The starting design is an antibody Fv, with a heavy chain (HC) and a light chain (LC), modelled against a nucleotidyltransferase family protein from an unclassified Oleiphilus. All structures and outcomes here are model predictions, untested by experiment.

Target: MPVRPTFKGQPFGLSPDYVQVIAGIVYAVPSVEKAVIFGSRVKGNFHKGSDVDIALYGDLDYSTVSHIQYQLNEETKIPLFFDVVAYSLLENDALKEHIDRVGQLVPGQNS

Starting design: VH: EVQLLESGGDLIQPGGSLRLSCAASGVDIGLNNMSWVRQAPGKGLEWVSIILKDGQLFYADSVKGRFTISRDNSKNTLYLQMHSLRAEDTAVYYCARDLSNRGMDVWGKGTTVTVSS VL: DIVMTQSPSFLSASVGDRVTITCRASQGIKRYLAWYQQKPGKAPKLLIQAGSILQSGVPSRFSGSGSGTEFTLTISSLQPEDFATYYCQQSRYYPLTFGQGTKVEIK

A model of the two together, with the target as the first chain:
């Protein structure tokens, strides 16, 4: 298995508690089939305050994505900004290729 | 280091067309939201258009139907195609990396468009 | 469109003064307000994100506060390099809109 970038032994440079809160929010939406983190947090070129980029998979619309992003940014105690996209709605091949190449699964089926 | 450099500004007659370019280095424009902002001589800032990383486009009402934002990821370049130019389009045009709800953190130097008879 | 109104439009101050600029939105924008500094002939520079978060590399004498419709930029002790025009910008709704600007001049 390829070694995943971590920050001081934490996945994506995030505490396990933060990852669990993230998973709880994104996987609470039935149409979200999976979520991946991409961008600097998985490339290893991030700092402690870097944004968390999340791609959601499933049959999603822009309003659902916007609501999930709002929950992550405003309704948690996580002191970070989240940038959320829906993979199925992307009209940008460069972003799709990036996510396909570097995306790392947000663990946690709460089932 | 992230750098943005606009070009293509010119003196042009009303009704004319012009394409502005914004060359990026140190950042992939295809992985970011990108905005155009303009500033008329002696005036404040006016947002013009944005292209989101997911492909969505938005425009100010004053330019809707006349201006088209686009990007070419292979050249790492943002564009603003302007048609039916008017005197009130006279401004310095900036491109900027847009952090959405957090403002625009990287700006180019600007390129000047003058629309005059 | 969300109208952003800055007060004052002009401000004369001395080095060392505490400077306060206010920005009022015509509708609620939560915390989604940015502050910029612009010097003549230069592009704007982001100072404050999301109402209160200091941009990296910006001196700690700058601070932002507020949410909803009322926002404040404070410079705790004005320095010679702080004489500039300051803009607020809401980022809650498209079209994105800026305030008219506040020019801070030397007394």
């Amino acid at each position: 298995m390829p070694v995943r970038p971590t920050f001081k032994g934490q996945p994506f440079g995030l505490s396990p508690d933060y990852v669990q809160v993230i998973a709880g929010i994104v996987y609470a939406v039935p149409s979200v089939e999976k979520a991946v983190i991409f961008g600097s947090r998985v490339k290893g070129n991030f700092h402690k305050g870097s944004d968390v980029d999340i791609a959601l998979y499933g049959d999603l619309d822009y309003s659902t994505v916007s609501h999930i992003q709002y929950q992550l940014n405003e309704e948690t105690k996580i002191p970070l900004f989240f940038d959320v996209v829906a993979y199925s709605l992307l009209e940008n091949d460069a972003l799709k290729e990036h996510i396909d190449r570097v995306g790392q699964l947000v663990p946690g089926q709460n089932s | 280091e992230v750098q943005l450099l606009e070009s293509g500004g010119d003196l042009i007659q009303p009704g004319g067309s012009l394409r502005l370019s914004c060359a990026a280095s140190g950042v992939d424009i295809g992985l970011n939201n990108m905005s155009w902002v303009r500033q008329a001589p002696g005036k404040g800032l006016e947002w013009v258009s944005i292209i989101l990383k997911d492909g969505q486009l938005f425009y100010a009402d004053s330019v809707k139907g006349r201006f088209t934002i686009s990007r070419d990821n292979s050249k790492n370049t943002l564009y603003l195609q302007m048609h039916s130019l008017r005197a009130e389009d006279t401004a310095v045009y900036y491109c900027a990396r847009d952090l959405s709800n957090r403002g625009m953190d990287v700006w180019g130097k600007g390129t000047t468009v003058t629309v005059s008879s | 469109d969300i109208v952003m109104t800055q007060s004052p439009s002009f401000l004369s101050a001395s080095v060392g003064d505490r400077v306060t600029i206010t920005c009022r939105a015509s509708q609620g924008i939560k915390r989604y307000l940015a502050w910029y500094q612009q010097k003549p002939g230069k592009a704007p520079k982001l100072l404050i994100q999301a109402g209160s978060i200091l941009q990296s590399g910006v001196p700690s004498r700058f601070s932002g506060s507020g949410s909803g419709t009322e926002f404040t930029l404070t410079i705790s002790s004005l320095q010679p390099e702080d004489f500039a025009t300051y803009y607020c910008q809401q980022s809650r709704y498209y079209p994105l809109t800026f305030g008219q600007g506040t020019k801070v001049e030397i007394k």

Numbering is sequential along each chain. Binder residues carry HC or LC, and all others are the target's.

HC K53, in CDR-H2, forms salt bridges with strand residues D53 and D83, lies against V85 and L95, and hydrogen-bonds to the N92 backbone. HC L31 rests on helical L95 and H98, while HC R102, in CDR-H3, pairs with loop residue D51 and covers F81. The light chain also meets F81, along with helical Y70, N73 and E74.

## Mutant 1

Is HC K53L + HC N101A + LC R31Y predicted to lose affinity for the target?

Result: Yes, heavily, and the starting design remains the working design. The mutant cannot be placed reliably. HC N101 only grazed Q69, but HC K53 paired with D53 and D83, and LC R31 with E74. Losing positive charges beside these acids is the likely cause.

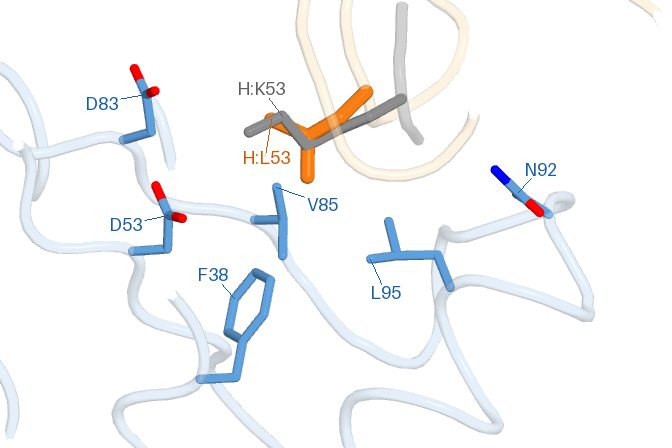
HC K53L near D53, D83 and V85, with the old side chain gray, the new one orange and target residues blue. Throughout, dashed lines are the polar contacts of just the one model drawn; the text counts only contacts that most of the models share.

## Mutant 2

Would one expect HC G30A + HC N101Q to bind less well than the working design?

Result: No, better binding is expected, and both edits carry forward. HC A30 keeps the backbone hydrogen bond to N92. The longer HC Q101 reaches target N73 with a new hydrogen bond, which may help, although alanine could also steady CDR-H1.

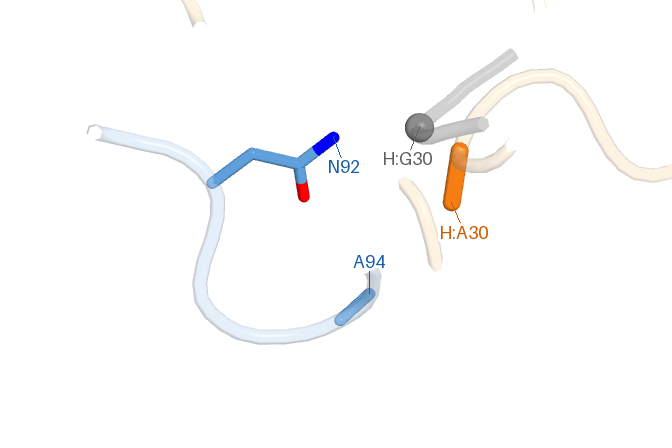
HC G30A beside N92 and A94.

## Mutant 3

Where does HC L31F + HC N33L + HC G55L stand in predicted binding?

Result: Far behind the working design, with no dependable binding geometry. HC L31 lay against H98, while HC N33 and HC G55 skimmed D83 and E91. Added hydrophobic bulk may fit poorly here, particularly beside the acids.

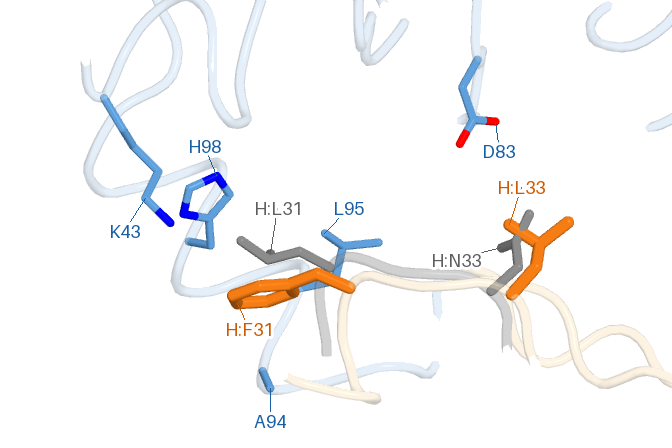
HC L31F and HC N33L near D83, L95 and H98.

## Mutant 4

Does HC L31T + LC Y32F gain or lose predicted affinity?

Result: It loses a great deal, and its placement is uncertain. Threonine offers H98 less hydrophobic surface than leucine, and phenylalanine lacks the hydroxyl through which LC Y32 bonded to E74. Either loss could matter.

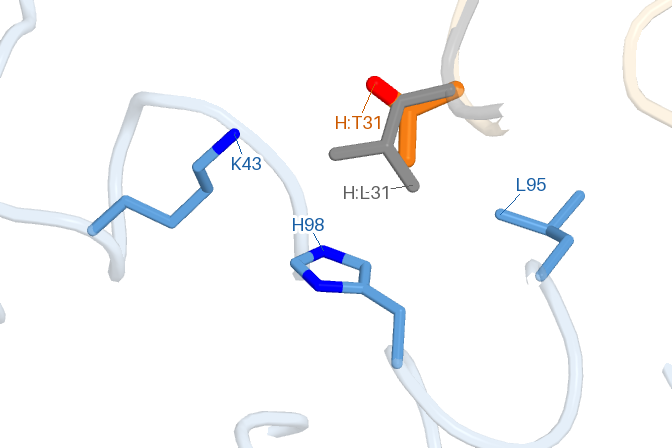
HC L31T near K43, L95 and H98.

## Mutant 5

Does HC R102Y + LC R31H weaken or strengthen the modelled association?

Result: It weakens it greatly, leaving no trustworthy arrangement. Each arginine paired with an acid, D51 or E74, while lying against F81. Aromatic rings could still meet F81, but tyrosine and a mostly neutral histidine seem poor substitutes for the charges.

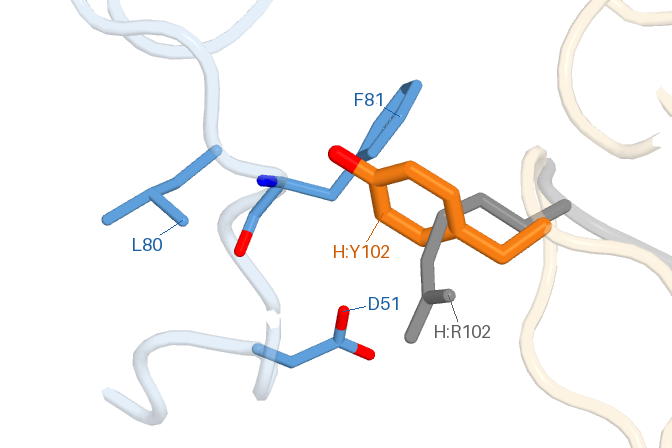
HC R102Y, laid onto the earlier design's pose, near D51, L80 and F81.

## Mutant 6

Is HC L31S + HC N33S a help, a hindrance or neither for predicted binding?

Result: A major hindrance, with no clear docking position. HC N33 hardly reached D83, so the likelier cost is trading the leucine against H98 for a small polar serine.

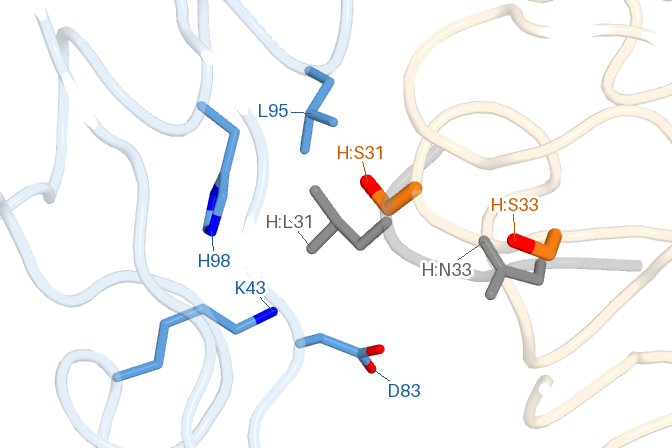
HC L31S and HC N33S near D83, L95 and H98.

## Mutant 7

Is HC A30G + HC R102P predicted to lose affinity?

Result: Yes, a large amount. The restored glycine still bonds to N92, but proline gives up D51 and F81. The binder shifts, and HC D54 loses its backbone bond to E91. Since the starting design accommodated this glycine, proline is the stronger suspect.

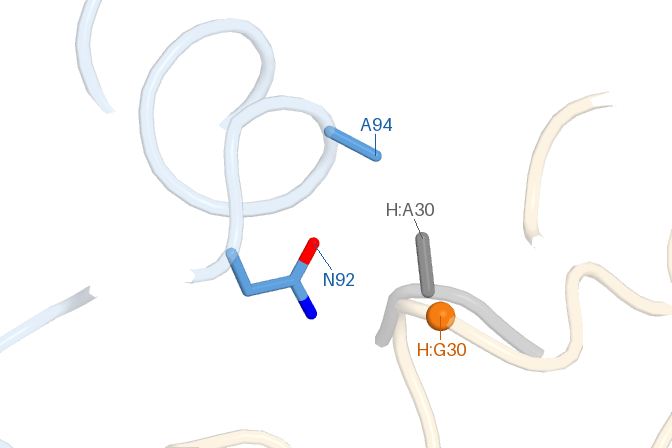
HC A30G beside N92 and A94.

## Mutant 8

Would one expect HC A30W + HC R102W to bind less well?

Result: Yes, weaker binding is expected. HC W30 spreads over A94, L95 and H98, while HC L31 loses H98. HC W102 still covers F81 but cannot form a salt bridge with D51. The extra aromatic surface apparently falls short of repaying these losses.

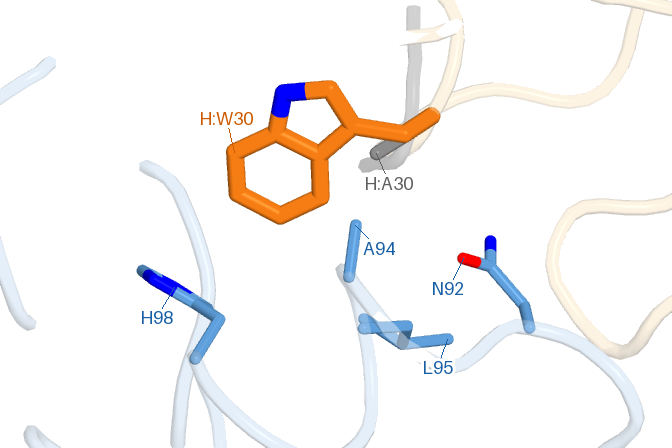
HC A30W near N92, A94, L95 and H98.

## Mutant 9

Where does HC K53P + HC R102H + LC Y32G stand in predicted binding?

Result: Far behind, and it cannot be positioned with confidence. The replaced side chains engaged D53, D83, D51 and E74, so much of the recognition of the target's acids probably goes at once. Proline may also distort CDR-H2.

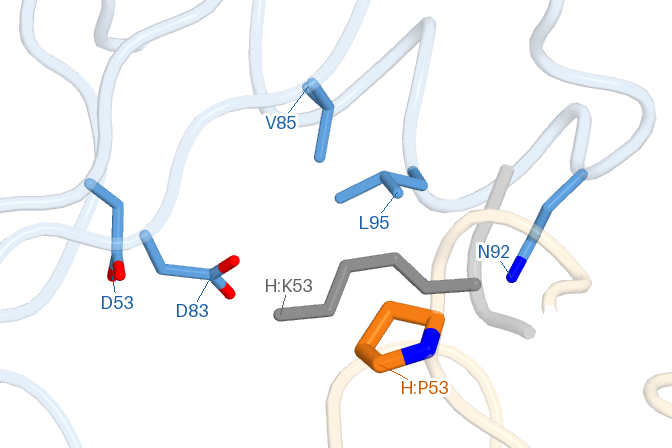
HC K53P near D53, D83, V85 and N92.

## Mutant 10

Does LC R31S + LC A50I + LC I53V gain or lose predicted affinity?

Result: It loses substantially. All three positions touched F81, and none now holds a lasting target contact. The arginine's salt bridge to E74 and bond to the target N73 backbone also vanish. This patch seems to need both charge and a close fit.

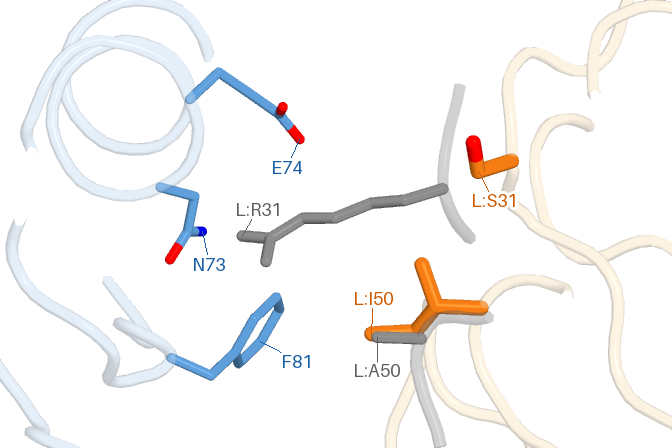
LC R31S and LC A50I near target N73, E74 and F81.

## Mutant 11

Does HC G55L + HC R102S weaken or strengthen the modelled association?

Result: It weakens it sharply. HC L55 settles against E91 and N92, but neighbouring HC D54 loses its backbone bond to E91. HC S102 still touches F81 and hydrogen-bonds to D51, probably a poor exchange for a salt bridge.

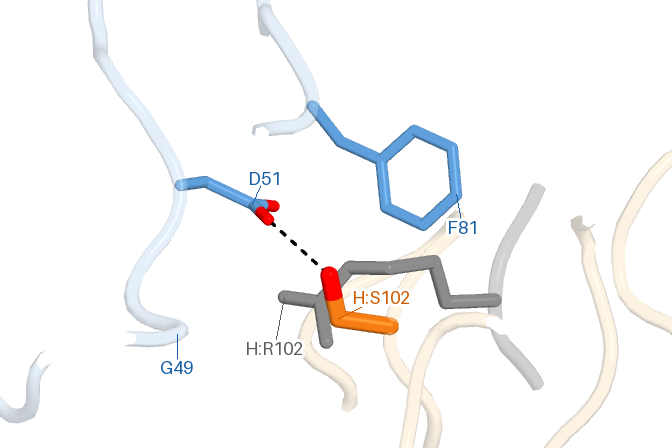
HC R102S near G49, D51 and F81.

## Mutant 12

Is HC A30W + HC G55Y + HC R102K a help, a hindrance or neither for predicted binding?

Result: A severe hindrance, with no reliable fit. Large rings replace small residues beside N92 and E91 and may crowd that loop. Lysine keeps the charge facing D51 but lacks arginine's flat guanidinium group; its own effect cannot be separated.

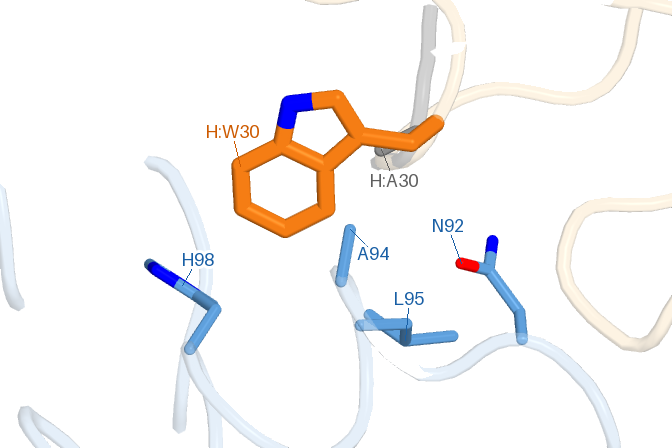
HC A30W near N92, A94, L95 and H98.

## Mutant 13

Is HC Q56R + LC K30N predicted to lose affinity?

Result: No, it is predicted to gain, and becomes the working design. HC R56 lies against Y62 as glutamine did, and LC N30 keeps the hydrogen bond to Y70 with less surface contact. Arginine can pair well with an aromatic ring, but the contacts do not explain the gain.

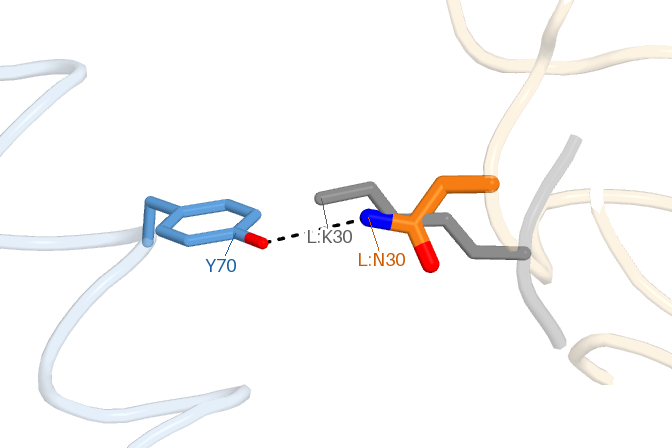
LC K30N beside Y70.

## Mutant 14

Would one expect HC N33H + HC D98V + LC N30L to bind less well?

Result: No, better binding is expected, and all three edits carry forward. HC H33 rests against D83 and hydrogen-bonds to it, where asparagine had no stable contact. LC L30 exchanges a hydrogen bond to Y70 for hydrophobic packing. HC V98, like the aspartate, stays off the target. The firmer hold on D83 is plausible as a cause, though not isolated.

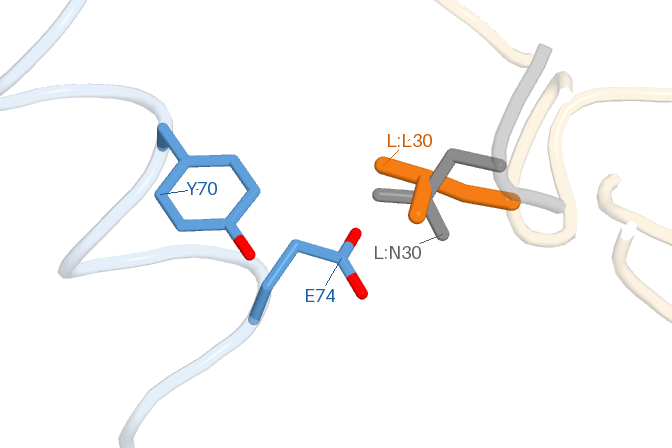
LC N30L near Y70 and E74.

## Mutant 15

Where does HC N32H + LC I29V stand in predicted binding?

Result: About level, so the working design is unchanged. Neither position engages the target before or after, which may explain the tolerance. HC L31 loses contact with L95 at little apparent cost.

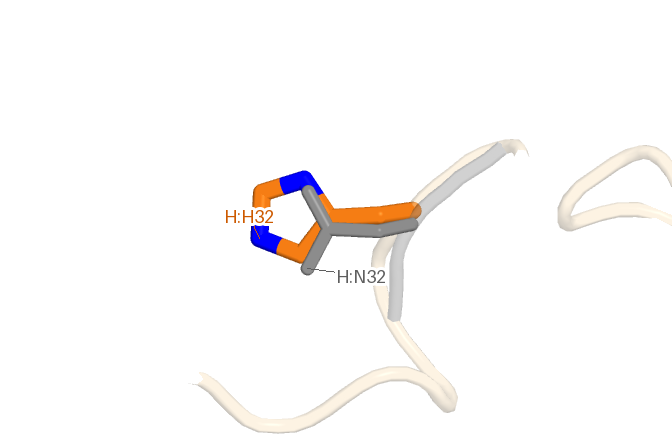
HC N32H, with no target residue close enough to be drawn.

## Mutant 16

Does HC L31F + HC R102S + LC L30E gain or lose predicted affinity?

Result: It loses heavily. HC F31 keeps L95 and H98 and adds A94, but HC S102 lets go of D51 and F81, and LC E30 only brushes Y70. New hydrogen bonds from HC S100 to D51 apparently cannot compensate.

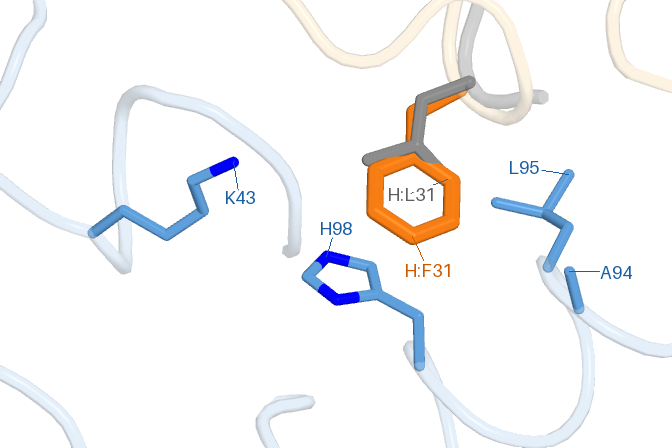
HC L31F near A94, L95 and H98.

## Mutant 17

Does HC D54L + HC R102Y + LC L30F weaken or strengthen the modelled association?

Result: It weakens it greatly, and the placement is doubtful. Tyrosine removes the charge facing D51. Leucine might disturb the turn whose backbone bonded to E91, and phenylalanine adds bulk at Y70, but their shares are unknown.

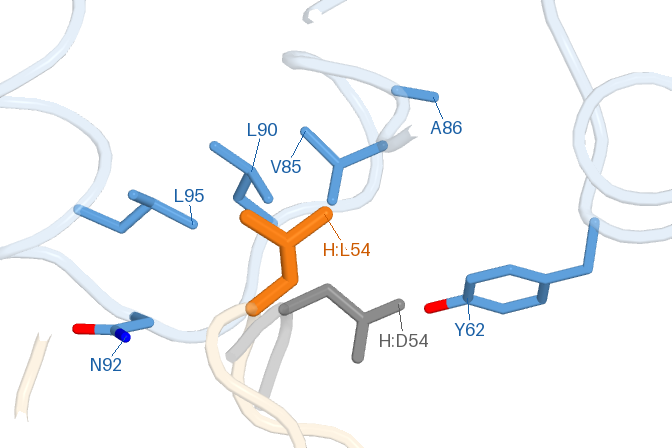
HC D54L, laid onto the earlier design's pose, near Y62, V85, L90 and N92.

## Mutant 18

Is HC R56Y + HC S100T + HC Q101S a help, a hindrance or neither for predicted binding?

Result: A large hindrance. HC Y56 meets E91 instead of Y62. HC T100 now hydrogen-bonds to D51 and D83, and HC S101 touches F81, where their predecessors only skimmed the target. Yet the unedited HC R102 loses D51 and F81, suggesting that its neighbours displace a more valuable interaction.

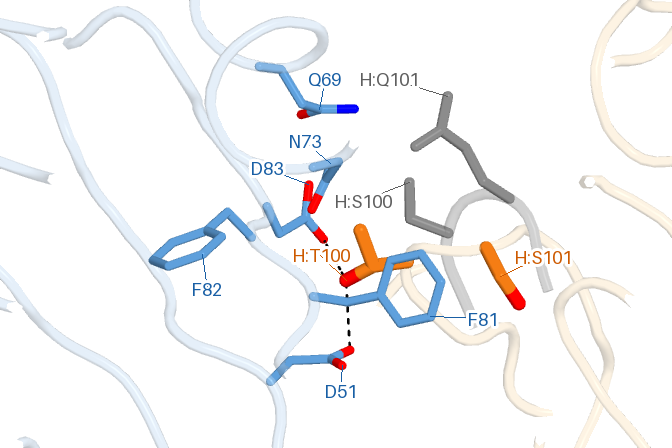
HC S100T and HC Q101S near D51, F81 and D83.

## The final design

Mutant 14 is the best overall, with a confidently modelled interface and far better predicted binding than the start. Its net edits are HC G30A + HC N33H + HC Q56R + HC D98V + HC N101Q + LC K30L.

Final design: VH: EVQLLESGGDLIQPGGSLRLSCAASGVDIALNHMSWVRQAPGKGLEWVSIILKDGRLFYADSVKGRFTISRDNSKNTLYLQMHSLRAEDTAVYYCARVLSQRGMDVWGKGTTVTVSS VL: DIVMTQSPSFLSASVGDRVTITCRASQGILRYLAWYQQKPGKAPKLLIQAGSILQSGVPSRFSGSGSGTEFTLTISSLQPEDFATYYCQQSRYYPLTFGQGTKVEIK

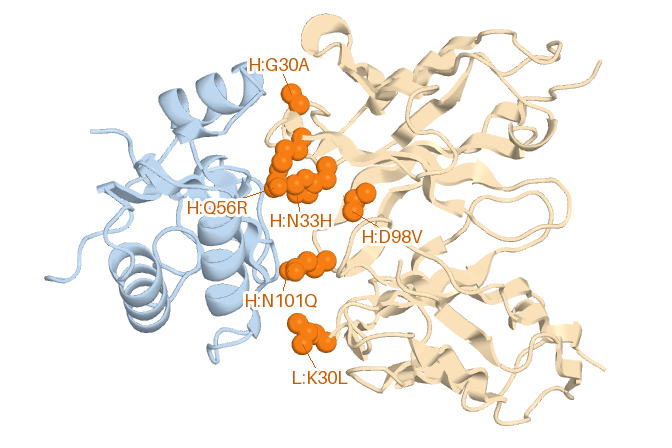
The final complex, target pale blue and binder pale orange, with side chains that differ from the start as orange spheres.

## What this target wants

The predictions favor positive charges facing the target's acids: HC K53 at D53 and D83, HC R102 at D51, and LC R31 at E74, with both arginines also covering F81. Every mutant replacing one of these fares worse, although always with other edits present. Hydrogen-bonding rings complete the pattern, HC H33 at D83 and LC Y32 at E74.

Around this core, the predictions favor moderate hydrophobic side chains: HC L31 against L95 and H98, LC L30 against Y70, and LC A50 and LC I53 against F81. The best design also has HC R56 against Y62 and keeps HC A30 and HC G55 small, with HC A30 and HC D54 making backbone bonds to N92 and E91.

They disfavor trading salt bridges for neutral contacts, adding bulk beside E91 and N92, and reshaping CDR-H3 so that HC R102 loses its partners, even when new contacts appear.